The target was acylphosphatase.

Target sequence: MKLKVKIIGPKVHDVGYRYFLMSNAIDLGLKGFHARNRLSGETQEVIALVEGDEETIAEFGKLVETKKPEHSEVSNIAFEDYEGDVMKASEYAQVCSALQLNKAIPLLIDIRDDIKAVRKTSDMTLAEIKGLREDIQPGFAMQIQQIQADVRAIKERLGMT

Starting binder: MTPEERRRKALEEYISGLEPGKVYSEDELYVLADRVLLAGGFPIPPEQVVEAFKAAIALLARQ

Structure prediction before any mutation:
């Protein structure tokens, strides 16, 4: 079973919510856990994704409704179905450890270059089709007009009007 | 292998694993972004990785 939990409020970021949720998910024995911060306009949200036994997920839901980090300000908690991938709780814990030990470094290269194979194949197909049409259509029209002009000029030089 | 090369390889592998025609939710893309972090062994701003996935999905949909 999988569940999405949205924690919405004026102060849910930078109050340890993701760590609070992760530590409780591990303590309850949930197999999967992921969390992220989200801004919806000026409203702060914490999005948690969980995977585990139905009974354990229900226990997690009750915990989220009854407990919160100190200094947090929560307006609403919503539960939604989720059918996508969820990291193992141990894998998400490794993500947190890596972020703690290393600063996030922006991609120093254009990330679009890293997807070049996919984009280039699609773009080349479209560009090849467009190039063929442009070469055929405008070049053909110009060739006809040039032939017509040349014929007209030859007729004038020969006095064949 | 440099950290930049490892990140690029990880991103390319996950992009090539995208299912054609599948609609990916924003939540699914953020999970994938953190999977790229784990595979590359180096923190990446997740927003940049999600935007790369969105761009790749848009290109695949045109095929």
């Amino acid at each position: 079973m999988k569940l999405k939990v949205k924690i919405i409020g004026p102060k849910v970021h930078d109050v340890g919510y993701r760590y609070f949720l992760m530590s409780n998910a591990i303590d309850l024995g949930l197999k999967g856990f992921h969390a992220r911060n989200r801004l919806s306009g000026e409203t702060q949200e914490v999005i948690a994704l969980v995977e585990g036994d139905e009974e354990t997920i229900a226990e997690f839901g009750k915990l989220v409704e009854t407990k919160k980090p100190e200094h947090s300000e929560v307006s609403n908690i919503a539960f939604e179905d989720y059918e996508g991938d969820v990291m193992k709780a141990s894998e998400y814990a490794q993500v947190c450890s890596a972020l703690q030990l290393n600063k996030a470094i922006p991609l120093l290269i254009d990330i679009r270059d890293d997807i070049k194979a996919v984009r280039k194949t699609s773009d080349m197909t479209l560009a090849e089709i467009k190039g063929l049409r442009e070469d055929i259509q405008p070049g053909f029209a110009m060739q006809i007009q040039q032939i017509q002009a040349d014929v007209r000029a030859i007729k004038e030089r020969l006095g064949m009007t | 292998m440099t950290p930049e090369e490892r990140r690029r390889k990880a991103l390319e592998e996950y992009i090539s694993g995208l299912e054609p025609g599948k609609v990916y939710s924003e939540d699914e893309l953020y999970v994938l972004a953190d999977r790229v972090l784990l595979a590359g062994g180096f923190p990446i701003p997740p927003e940049q990785v999600v935007e790369a996935f969105k761009a790749a999905i848009a290109l695949l949909a045109r095929q």

Every target–binder complex described here was modelled, and the binding outcomes are predictions drawn from those models, not measurements.

## Candidate 1: E12R

The replacement E12R, in the binder's first helix, was predicted to improve binding. The glutamate had made no lasting contact with the target, whereas the arginine lay against target D114 and formed a salt bridge with it. The binder also shifted, so that its R7 hydrogen-bonded to the backbone of target I105 and its P45 met target A104. A positive charge probably suited this acidic spot better than a negative one. This candidate became the template, the design on which further replacements were made.

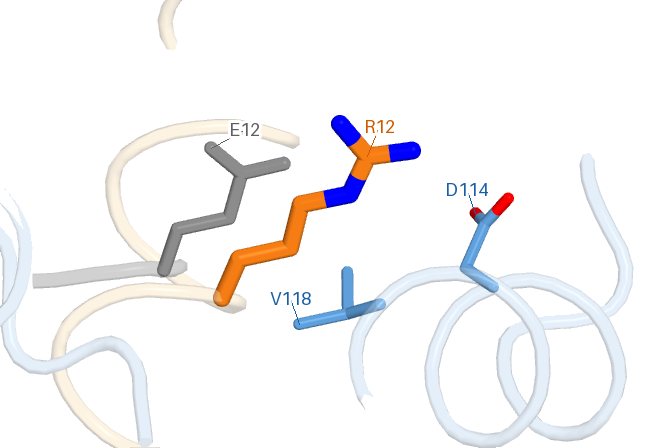
E12R beside target D114 and V118, with the old side chain in gray, the new one in orange and target residues in blue. In every panel, a dashed line is a polar contact in that particular model; the description keeps to bonds found in a majority of the models.

## Candidate 2: P43I

Predicted affinity fell with P43I, in the loop between the binder's second and third helices. The proline had touched target L99, N102 and A104 and shared a backbone hydrogen bond with I105. In a shifted pose, isoleucine reached target A98 but lost A104 and that bond, and binder R7 lost its own bond to I105. Proline's rigid ring may have shaped the loop for backbone pairing.

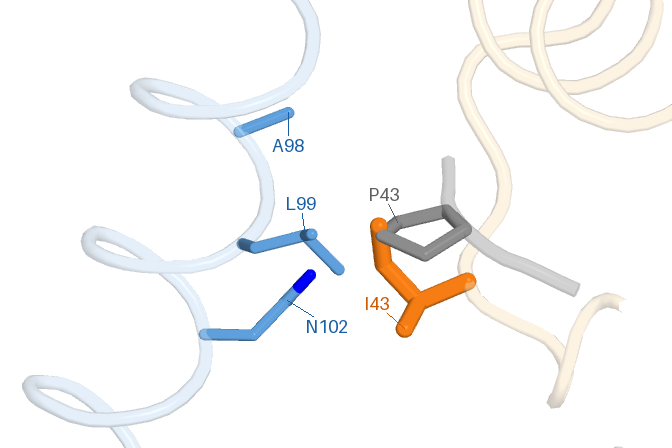
P43I with target A98, L99 and N102, the old binder superimposed on the new pose.

## Candidate 3: R7K

The calculation disfavored R7K, in the first helix. Arginine had rested against target I105 and L107 while bonding to the I105 backbone; lysine only grazed L107, and the binder moved. Since the charge was conserved, the loss probably reflected the reach and hydrogen-bonding geometry of arginine's guanidinium group.

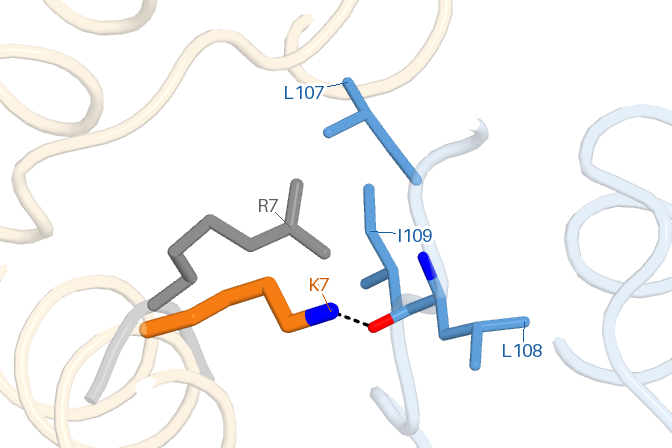
R7K with target L107, L108 and I109, the old binder superimposed on the new pose.

## Candidate 4: D34H

With D34H, in the second helix, the modelled interaction got weaker. Like the aspartate, the new histidine hydrogen-bonded to the target's own H34 and touched target M87 and V95, so local contacts did not explain the result. The larger ring may have displaced the binder: the pose changed, and the losses included the bond from binder R7 to target I105 and the salt bridge from binder E26 to target R38.

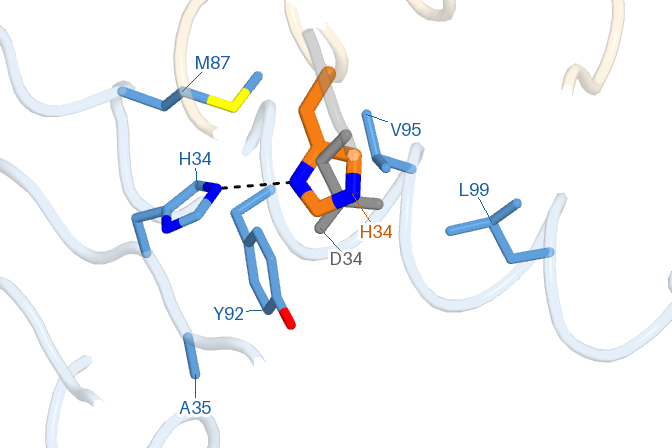
Binder replacement D34H among target H34, M87, Y92 and V95.

## Candidate 5: E13V

E13V, in the first helix, left predicted affinity about the same. Neither side chain engaged the target consistently, which may explain the tolerance. The pose did shift, and binder R7 and P43 lost their hydrogen bonds to target I105, so losing these did not always carry a net penalty. The template kept E13.

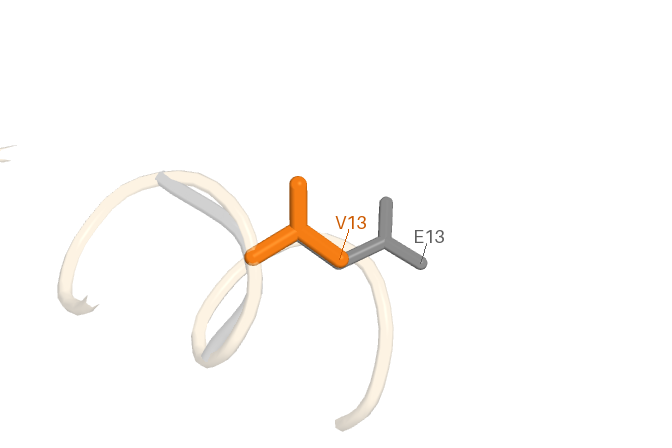
E13V, the old binder superimposed on the new pose, with no target residue near enough to draw.

## Candidate 6: P45I

The loop replacement P45I was predicted to impair binding. Proline had lain against target A104, I105 and P106. Isoleucine gave up P106 and gained a backbone hydrogen bond with I105, while binder R7 lost its bond to I105 and binder F42 and P43 lost contact with target N102 and L99, respectively. The new bond apparently did not make up for a poorer fit of the loop as a whole.

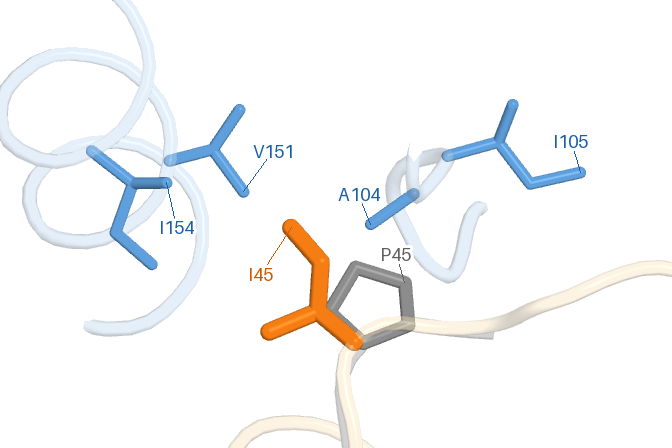
P45I with target A104, I105, V151 and I154, the old binder superimposed on the new pose.

## Candidate 7: E28T

Predicted affinity rose with E28T, in the second helix. Glutamate had leaned on target Y82 and G84, whereas threonine formed a hydrogen bond with Y82. Elsewhere, binder Q48 gained contact with target I109. A short, neutral side chain bearing a hydroxyl probably suited this target loop better than a long, charged one. The template now carried E12R/E28T.

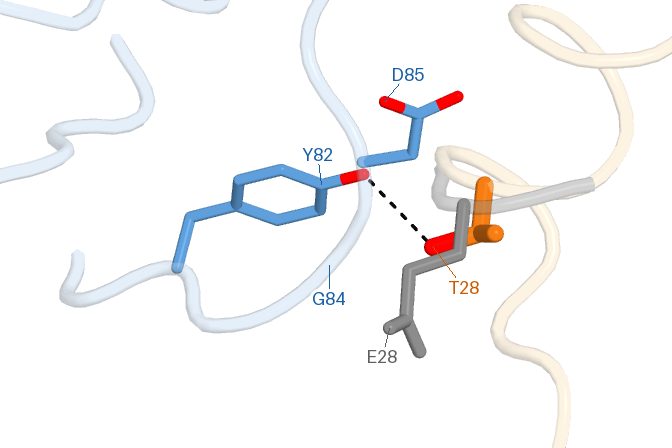
E28T beside target Y82, G84 and D85.

## Candidate 8: T28K

At the same position, T28K was strongly disfavored by the calculation. Lysine lost the hydrogen bond to target Y82 and lay against Y82 and G84, much as glutamate had. The binder shifted, and its first helix lost contacts with target I105 and L107. Long side chains of either charge had thus fared worse than threonine, suggesting that compact hydrogen bonding mattered here.

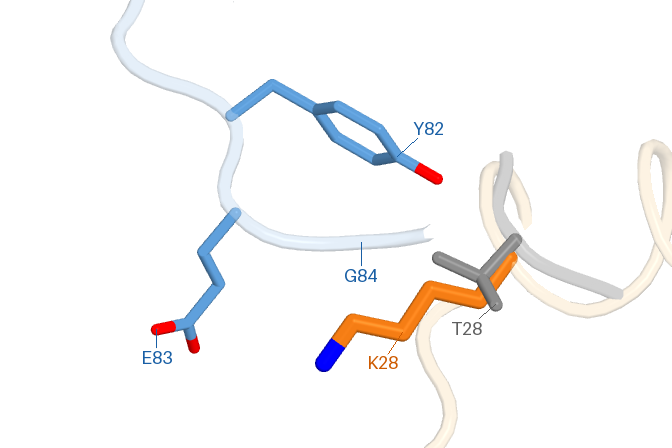
T28K with target Y82, E83 and G84, the old binder superimposed on the new pose.

## Candidate 9: L38F

L38F, in the second helix, made the modelled interaction much weaker. Leucine had nestled among target M87, E91, Q94 and V95, and phenylalanine kept all but M87. Although binder R8 gained a salt bridge to target D114, the first helix lost contacts with target I105 and L107. The broad, flat ring probably fitted this site less well than leucine's smaller branched chain.

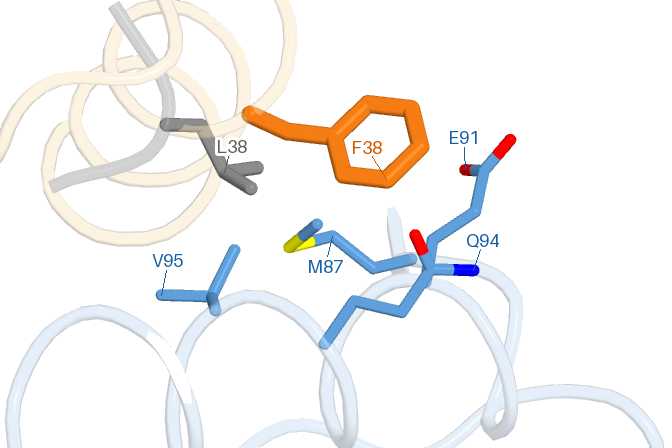
L38F among target M87, E91, Q94 and V95.

## Candidate 10: R35W

The calculation was essentially indifferent to R35W, in the second helix. Arginine had formed salt bridges with target D85 and E91; tryptophan instead covered D85, V86 and M87 and hydrogen-bonded to E91. Other contacts came and went, with binder D34 and L38 both parting from target M87. The ring's surface and hydrogen bond may have offset the lost charge pairs. R35 stayed in the template.

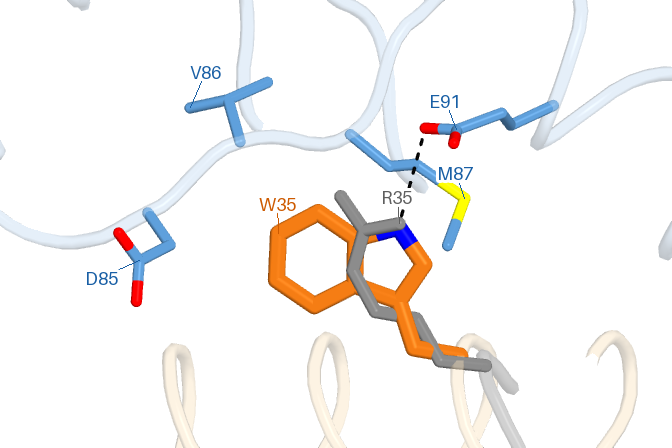
R35W beside target D85, V86, M87 and E91.

## Candidate 11: R12E

Predicted affinity fell sharply with R12E, which restored the starting residue in the first helix. The salt bridge to target D114 disappeared, and glutamate found no stable partner. As the pose changed, binder E4 and R8 left target L107, and binder R7 lost its bond to target I105. The reversal supported the inference that pairing with D114 helped seat this helix.

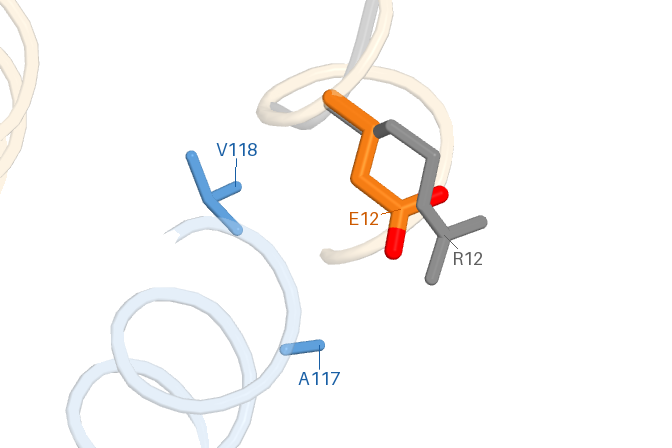
R12E with target A117 and V118, the old binder superimposed on the new pose.

## Candidate 12: A52N

A52N, in the third helix, was predicted to impair binding greatly. Alanine had sat against target I109, but asparagine met I111 instead, in a shifted pose that cost the first helix contacts with target I105 and L107. A larger, polar amide was probably hard to accommodate against this hydrophobic stretch.

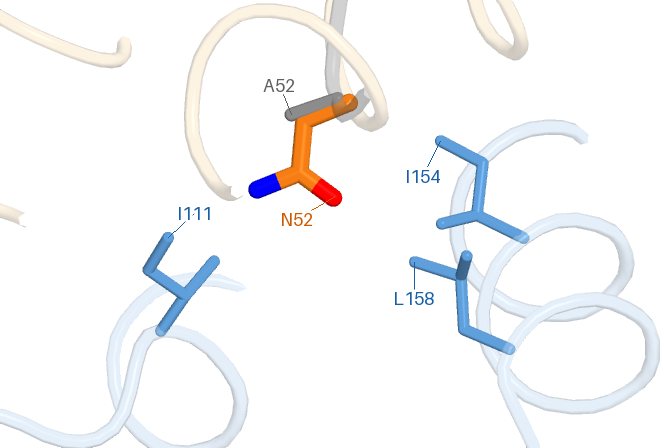
A52N with target I111, I154 and L158, the old binder superimposed on the new pose.

## Candidate 13: R7K

Tried again, now on the E12R/E28T template, R7K was heavily disfavored by the calculation. Lysine kept neither arginine's hydrogen bond to the target I105 backbone nor its contact with L107. Binder R8, I15 and F42 also lost hydrophobic partners, although R8 gained a salt bridge with target D114. On both templates, positive charge alone appeared insufficient at position 7.

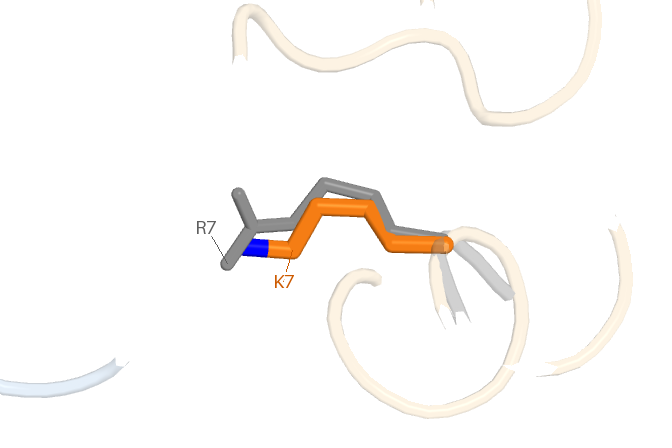
R7K, the old binder superimposed on the new pose, with no target residue near enough to draw.

## Candidate 14: D27G

The modelled interaction became far weaker with D27G, early in the second helix. Aspartate had formed salt bridges with target K4 and R36 and touched L49. The glycine variant could not be placed reliably on the target, so its contacts were unknown. Removing the side chain presumably cost an electrostatic anchor, and glycine may also have destabilized the helix.

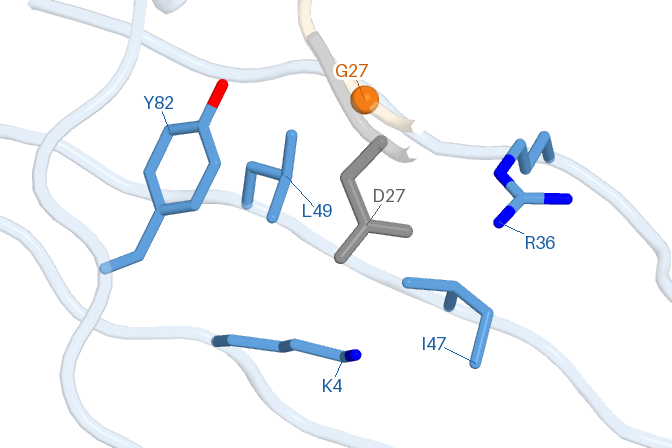
D27G superimposed on the template's pose, with target K4, R36, I47, L49 and Y82.

## Candidate 15: V31I

With V31I, in the second helix, predicted affinity fell steeply. Valine had fitted against target H34 and D85; isoleucine kept H34 but exchanged D85 for L49. Despite some gains elsewhere, the first helix again lost contacts with target I105 and L107. One extra methylene group may have been too much for a closely fitted site.

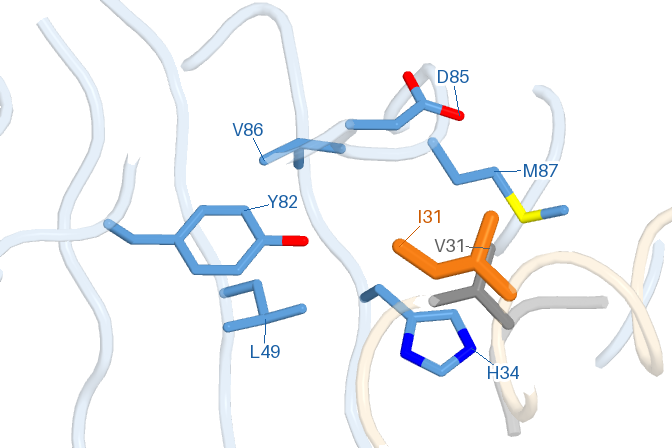
V31I among target H34, L49, Y82, D85 and M87.

## Candidate 16: V31A

A smaller residue at the same position, V31A, was predicted to impair binding severely. No dependable model of the complex emerged to compare with valine's contacts at target H34 and D85. Alanine may have underfilled the space that isoleucine crowded, implying a narrow preference for size.

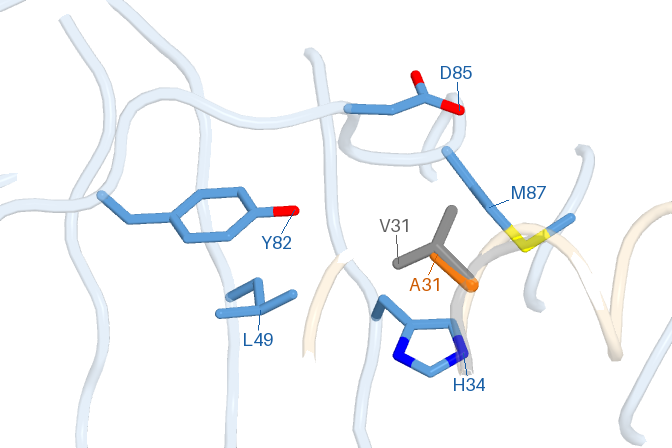
V31A superimposed on the template's pose, with target H34, L49, Y82, D85 and M87.

## The resulting design

The best design overall was candidate 7, carrying E12R/E28T, and its predicted binding was far better than that of the starting binder. Its interface was modelled with confidence and involved all three binder helices and the loop between the last two.

Final binder: MTPEERRRKALREYISGLEPGKVYSEDTLYVLADRVLLAGGFPIPPEQVVEAFKAAIALLARQ

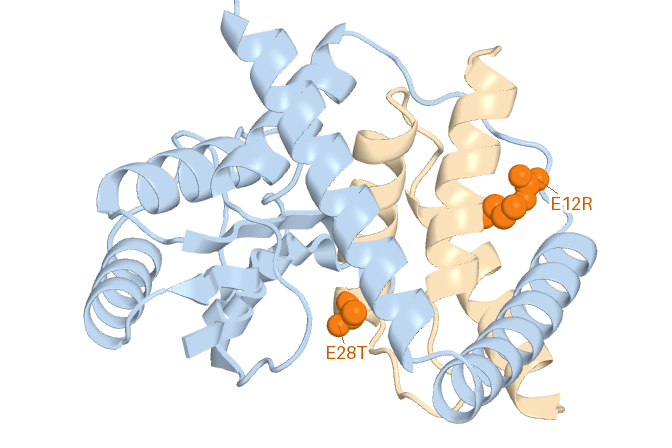
The whole final complex, with the target in pale blue, the binder in pale orange and the E12R/E28T side chains as orange spheres.

## What the target wants from a binder

Along the binder's second helix, the predictions favored an acidic residue at 27 for target K4 and R36, a small hydrogen-bonding threonine at 28 for target Y82, and valine at 31 and aspartate at 34 against target H34. Leucine at 38 suited the surface around target M87 and V95. Position 35 accepted either arginine or tryptophan.

In the first helix, the predictions favored arginine at 7, to reach the backbone of target I105, and at 12, to pair with target D114, while position 13 tolerated valine. Binder prolines at 43 and 45 suited the target loop around A104, and a small nonpolar residue at 52 suited target I109.

The calculation disfavored an acid at binder position 12, glycine at 27, long charged side chains at 28, bulkier rings at 34 and 38, isoleucine in place of either loop proline, and asparagine at 52. Even the conservative replacements R7K, V31I and V31A lowered predicted affinity, suggesting that this target selects for the exact size and shape of a side chain as well as its chemical class.